Point mutations in a minibinder against a regulator of ribonuclease activity B domain

The starting design was a 91-residue minibinder, and its target was a regulator of ribonuclease activity B domain-containing protein from Gammaproteobacteria. All structures and binding effects described here were predicted by computation, and none was measured.

Target sequence: MDFPKTDDGEILREMHQAGINLSATHNIDFFINFGKKKDAEKMQAEVESNGTEGRFALDENETHDGWVLCCTIAMIPRHDDIIEVERAFDKVAATHQGESDGWGMLQPEG

Starting binder sequence: MRIIVLLWPFASRRSREAIRRRMLEALEEARRRGLTAESLFPNYDSVELDPERAVLTVRRRGEVRRYPLRREGGLFIHEGESLIVVVEIVD

Predicted starting complex, target first:
């Protein structure tokens, strides 16, 4: 099975090699970094107001000043759909002095 | 020996602290549910920890993957660029 030669494609390859069914719905974590907690909270509020049905967690970076907003979305992790979500979050993050920082998936799901 | 194994494929460089927090929560949940490597990764032929060499060996469909681990507070951890693996011995 061939995967795109991108960072996103490489993660999908790792998931496939670990035996994860890429045609099923999984909880995908998207990460966004902020310097200020209030900016992360503003992004969360905006994403929620846009009707995005996800789970949010906000964590302070213990080793570097800053905040990480994690948005977890249940989706089938297709390469194009991952990119679409990343671009949507990049757009919102940019208006709140944030920067998207990729995505991941925990196995097994907790 | 029974072990719990967690896998986190990811494409993130700076969010590792959030990933670590989520992994610790998942490890506690796996412990509460009594889950093991076989119950978590049913598609493996075998998952074997060598605690003296600090290596996890995973066999699947004739392929062998070895993850070098470091010890941290009772855990064995592999931190790659796109994959974190955490192992805990439960017996």

The binder's first strand lay alongside a strand of the target, with backbone hydrogen bonds from binder L7, P9 and A11 to target Q107, M105 and W103. The following loop met the target's acidic D101 and E99, and the binder's first helix crossed the sheet near target F31 and V68. Farther along the binder, R65 reached a target helix carrying E14 and Q17. Each mutant was compared with the parent, meaning the best design up to that point.

R22G removed an arginine in the binder's first helix that formed a salt bridge with target D29. The prediction was about the same as for the parent, which was retained. Glycine made no lasting contact with the target, suggesting that this salt bridge added little overall.

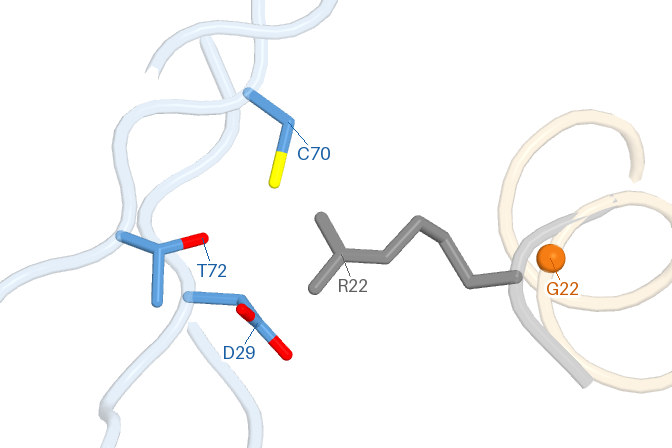
R22G near target D29, C70 and T72, with the old side chain in gray, the new one in orange and target residues in blue. In every panel, a dashed line is a polar contact in that particular model; only those that persist from model to model count as bonds in the text.

L83P changed a leucine in the binder's seventh strand that only grazed target E14. The mutant was a poorer predicted binder, and the model could not place it reliably on the target. Proline lacks a backbone NH and fits badly within most strands, so it may have disturbed the binder's own sheet.

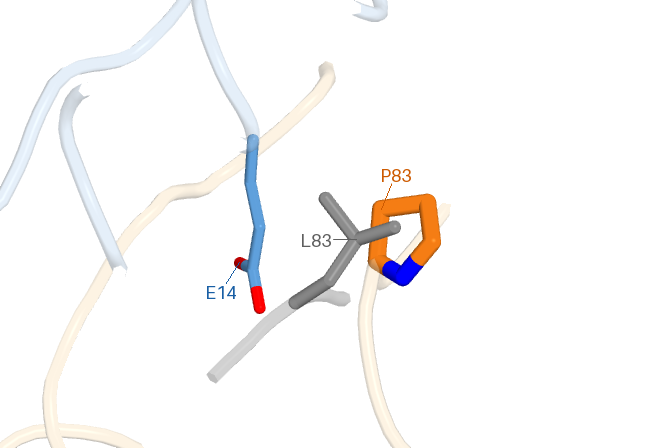
L83P shown with target E14.

E17D shortened a glutamate in the binder's first helix. It had rested against target T63 and hydrogen bonded to it, while lying near the like charge of target E62. The calculation showed no clear preference, and the parent stayed. Aspartate kept the T63 contacts and added hydrogen bonds to the backbone of E62 and T63, while binder R14 came against target N33. Either acid seemed to suit this target loop.

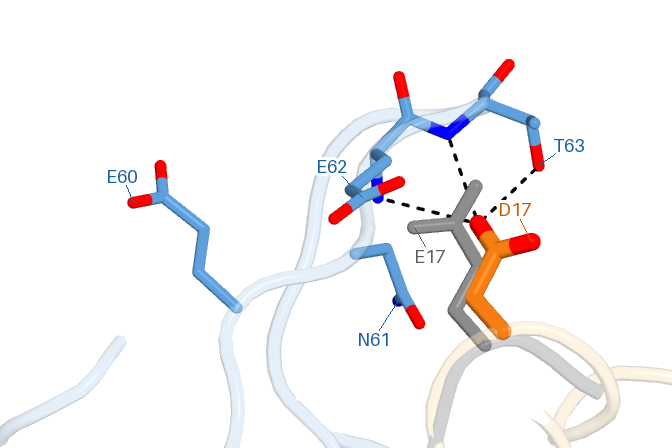
E17D beside target E60, N61, E62 and T63.

S15F put an aromatic ring in the binder loop after the first strand. The serine had touched target F31 and hydrogen bonded to target D101 through both backbone and side chain. By the model, this mutant was less likely to bind. No dependable binding arrangement emerged. Phenylalanine cannot replace the hydroxyl's hydrogen bond and was probably too large for the space.

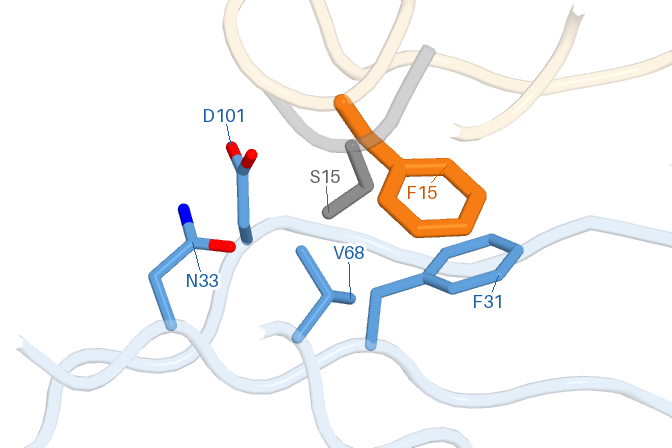
S15F among target F31, N33, V68 and D101.

S15R replaced the same serine, between target F31 and D101, with a long, positively charged side chain. It came out behind in the prediction, again with the binder's placement unresolved. Although arginine could in principle pair with D101, the two substitutions together suggested that this site needed a small residue.

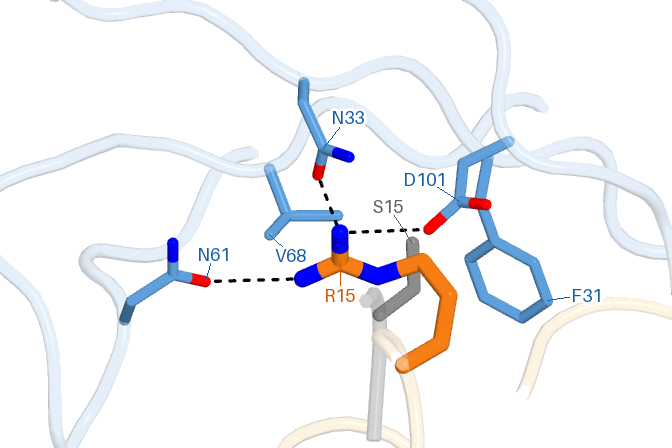
S15R with target F31, N33, N61, V68 and D101.

L7P altered the binder's first strand where the leucine's backbone hydrogen bonded to that of target Q107. The calculation disfavored it. Proline lay against Q107 without making that bond, and binder W8 lost contact with target G104. Elsewhere, binder Y44 gained a hydrogen bond to the backbone of target Q17, and binder E17 no longer sat close to target E62. The likely cost was weaker strand pairing, since proline has no NH to donate.

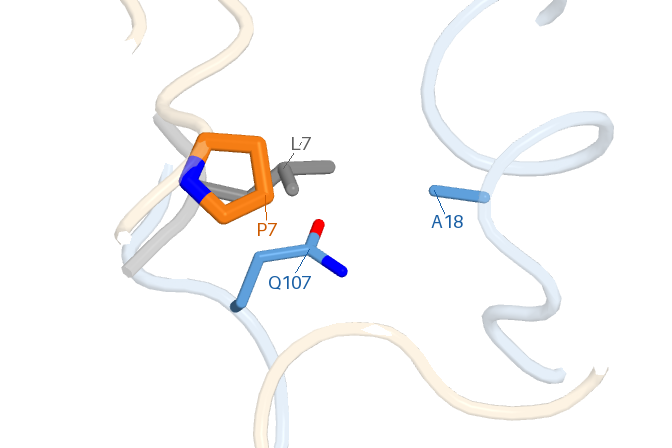
L7P next to target A18 and Q107.

R65Y exchanged an arginine in the binder's fourth strand that made a salt bridge with target E14 and both touched and hydrogen bonded to target Q17. The result was a predicted loss. The model found no trustworthy position for the mutant on the target, so its contacts were unknown, but a neutral tyrosine could not have supplied the charge pair.

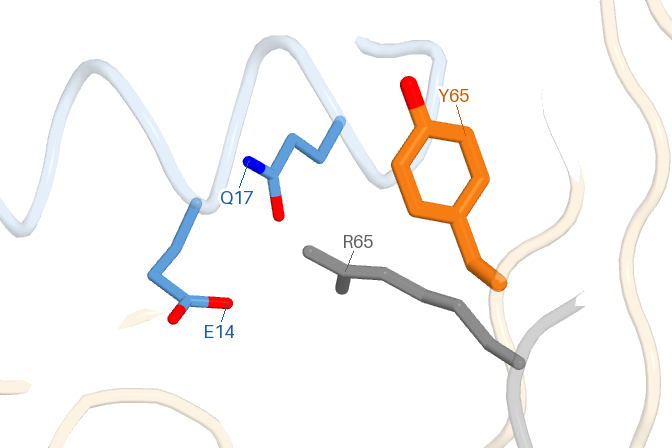
R65Y facing target E14 and Q17.

A11V enlarged an alanine in the binder's first strand that touched target I11 and paired with the backbone of target W103. The mutant came out roughly level with the parent and was not adopted. Valine kept both contacts and also reached target D7. There appeared to be room for a branched side chain, but little reward for it.

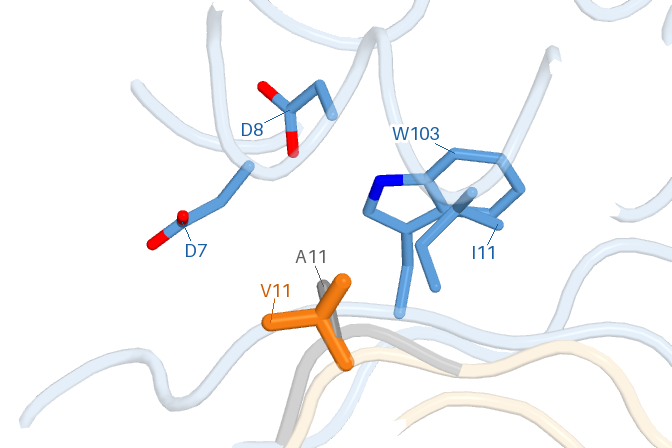
A11V near target D7, D8, I11 and W103.

R14K changed a binder loop arginine that formed a salt bridge with target E99 and a backbone hydrogen bond to target D101. Predicted binding hardly moved, so the parent remained. Lysine preserved both interactions and leaned on D101, which may explain the tolerance. Binder L6 picked up target L106, binder R65 lost its hydrogen bond to target Q17, and the like-charge approach of binder E17 to target E62 disappeared.

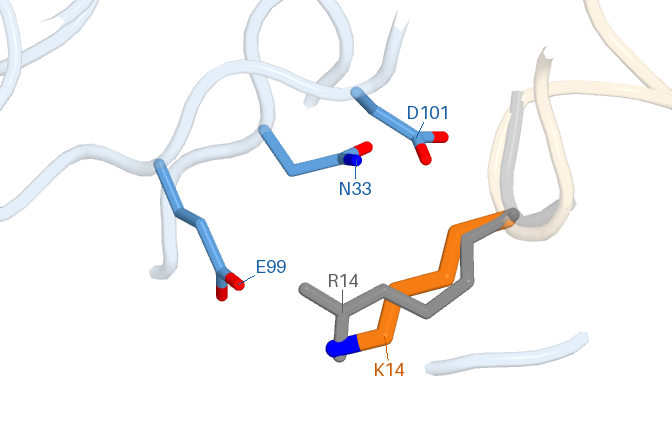
R14K with target N33, E99 and D101.

L7M placed methionine at the first-strand position where the binder's leucine paired through its backbone with target Q107. This mutant was a better predicted binder and became the parent. Unlike proline, methionine kept the backbone hydrogen bond. It made no new contact, however, so the contacts left the gain unexplained.

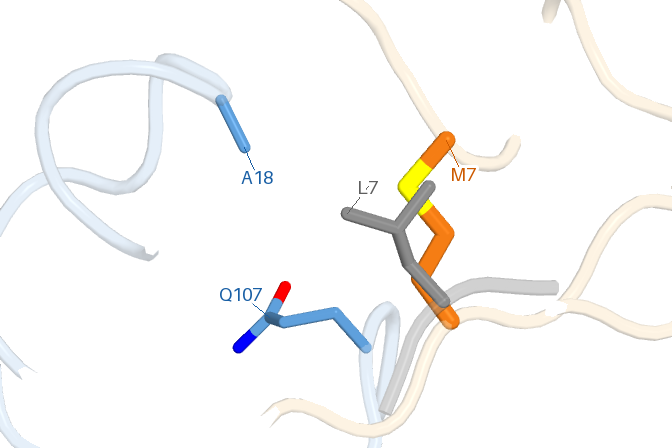
L7M alongside target A18 and Q107.

R14H was made in this new parent, where the loop arginine touched target N33 as well as pairing with E99 and bonding through its backbone to D101. The mutant fell behind in the prediction. Histidine lay against D101 and made backbone hydrogen bonds to target N61 and D101, but lost the salt bridge and the N33 contact. Binder S15 also lost a hydrogen bond to N33, and binder W8 lost contact with target F31. In this parent, the shorter, mostly neutral side chain may have unsettled its surroundings.

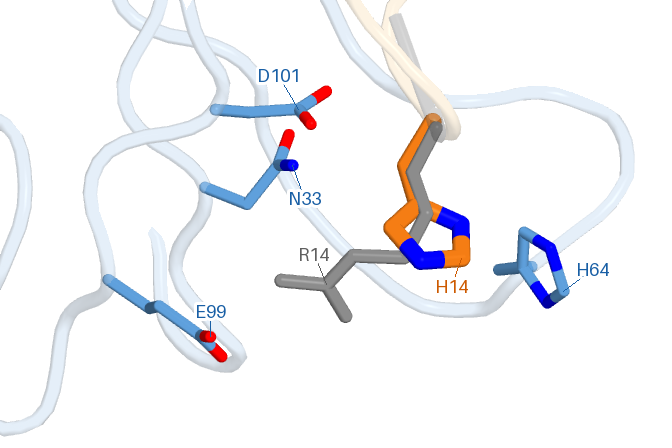
R14H among target N33, H64, E99 and D101.

I19V trimmed one carbon from an isoleucine in the binder's first helix that rested on target F31. The model rated it less likely to bind. Valine still touched F31, although binder W8 no longer did. The smaller side chain probably filled the nonpolar space around that ring less well.

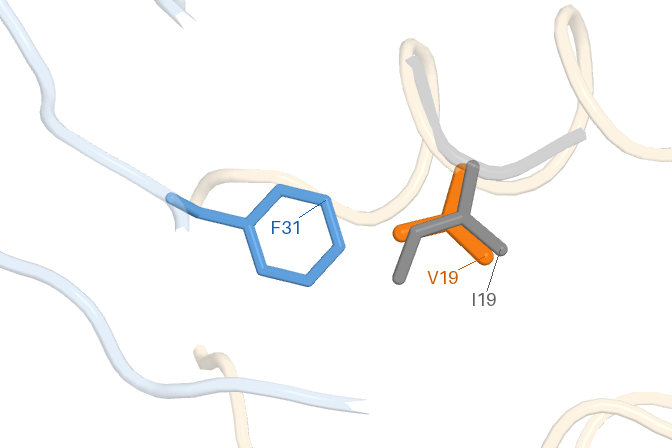
I19V against target F31.

R65Y was tried again, now alongside M7, where the binder's arginine paired with target E14 and lay against target Q17. It was disfavored by the calculation here too. Tyrosine kept the Q17 contact but lost the salt bridge, and binder S15 lost its hydrogen bond to target N33. Both results were consistent with a preference for positive charge opposite E14.

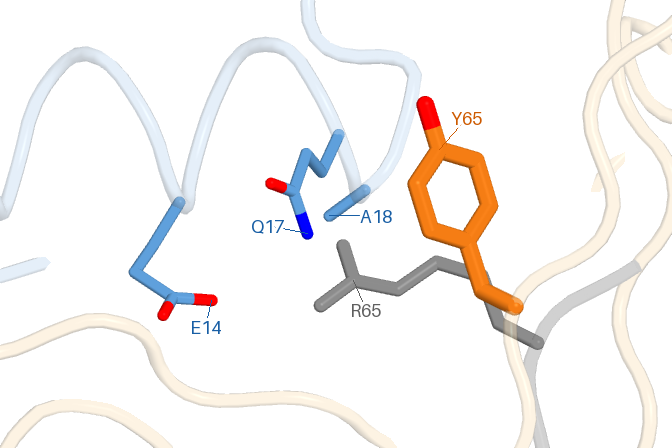
R65Y near target E14, Q17 and A18.

P9F replaced a proline in the binder's first strand that touched target M15 and made a backbone hydrogen bond with target M105. The mutant came out ahead in the prediction and was carried forward with M7. Phenylalanine kept that bond and spread across target E14, M15, A18 and I20. Binder S82 took over contact with target I11 from binder A11, and binder E17 lost a contact with target E62. The ring probably helped by burying a largely nonpolar patch, on the target helix and adjoining loop, that proline was too small to cover.

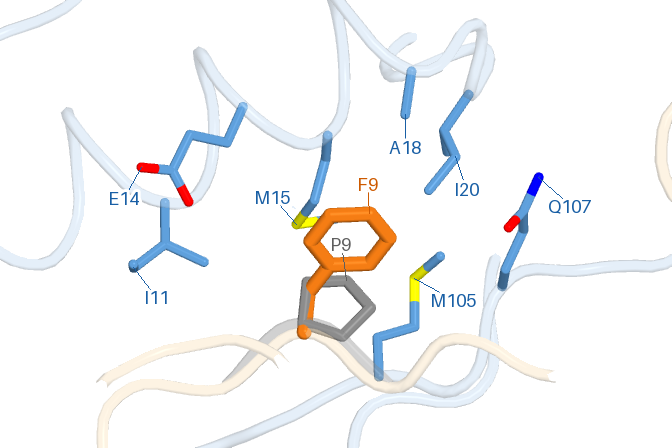
P9F with target I11, E14, M15, A18, I20, M105 and Q107.

W8Y changed the neighboring binder tryptophan, which in this parent lay over target D29, G104, M105 and L106. The result was a large predicted gain, and the mutant became the parent. Tyrosine retained all four contacts, touched target F31 and formed a hydrogen bond to D29. Binder E17 regained contact with target E62, while binder S15 lost its bond to target N33. Tyrosine seemed well matched to this site, with a ring to cover the sheet and a hydroxyl to satisfy the carboxylate beside it.

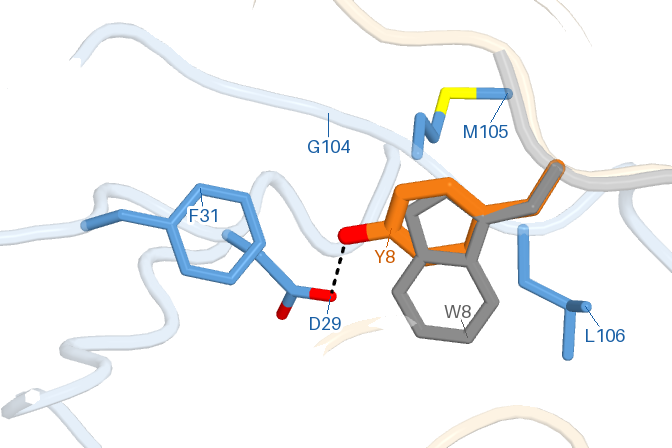
W8Y over target D29, F31, G104, M105 and L106.

A18E introduced an acid into the binder's first helix, where alanine touched target V68. It was about as likely to bind as the parent, by the model, and was not kept. Glutamate reached target F31 and D59 as well as V68, but brought its negative charge close to D59, which lost its salt bridge with binder R21. Binder E17 also lost its packing against target T63 and lay near the like charge of target E62. Added contact and poorer electrostatics may have cancelled.

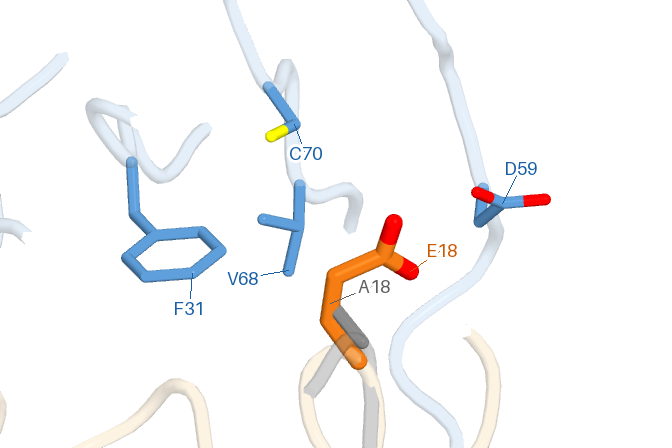
A18E beside target F31, D59, V68 and C70.

R14H was retested in the parent carrying M7, Y8 and F9, where the arginine paired with target E99 and bonded through its backbone to target D101. This time the prediction was essentially unchanged, and the arginine stayed. Histidine again gave up the salt bridge, while keeping the backbone bond and resting against D101. No neighboring contacts were lost, suggesting that the earlier penalty depended on the surrounding interface and not on the salt bridge alone.

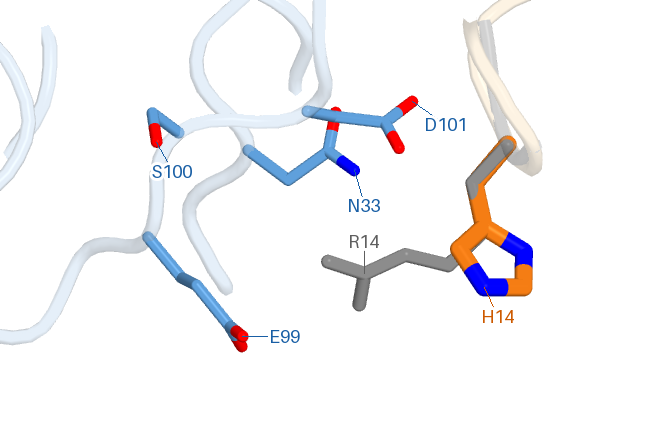
R14H with target N33, E99, S100 and D101.

The best design overall combined L7M, W8Y and P9F. It was a far better predicted binder than the starting design, and its interface was modelled with confidence.

Final binder sequence: MRIIVLMYFFASRRSREAIRRRMLEALEEARRRGLTAESLFPNYDSVELDPERAVLTVRRRGEVRRYPLRREGGLFIHEGESLIVVVEIVD

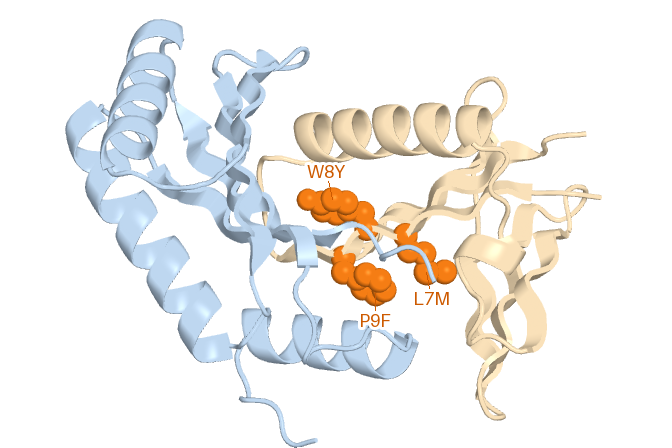
The whole final complex, with the target in pale blue, the binder in pale orange and the side chains that differ from the start as orange spheres.

For this target, the predictions favor a binder strand paired with target W103, M105 and Q107 and carrying two aromatic side chains. Tyrosine at binder position 8 covers the sheet and hydrogen bonds to target D29, while phenylalanine at position 9 covers target M15, A18 and I20. At binder position 7 they favor a residue that keeps the backbone bond, with methionine preferred to leucine for reasons that remain unclear.

Around that strand, they favor a small serine at binder position 15 next to target D101, isoleucine over valine at 19 against target F31, and arginine at 65 opposite target E14. Binder positions 11, 17, 18 and 22 tolerated the substitutions tried, and position 14 accepted lysine, though histidine depended on the parent. The predictions argue against proline at binder positions 7 and 83, bulky residues at 15, and trading the positive charge at 65 for tyrosine.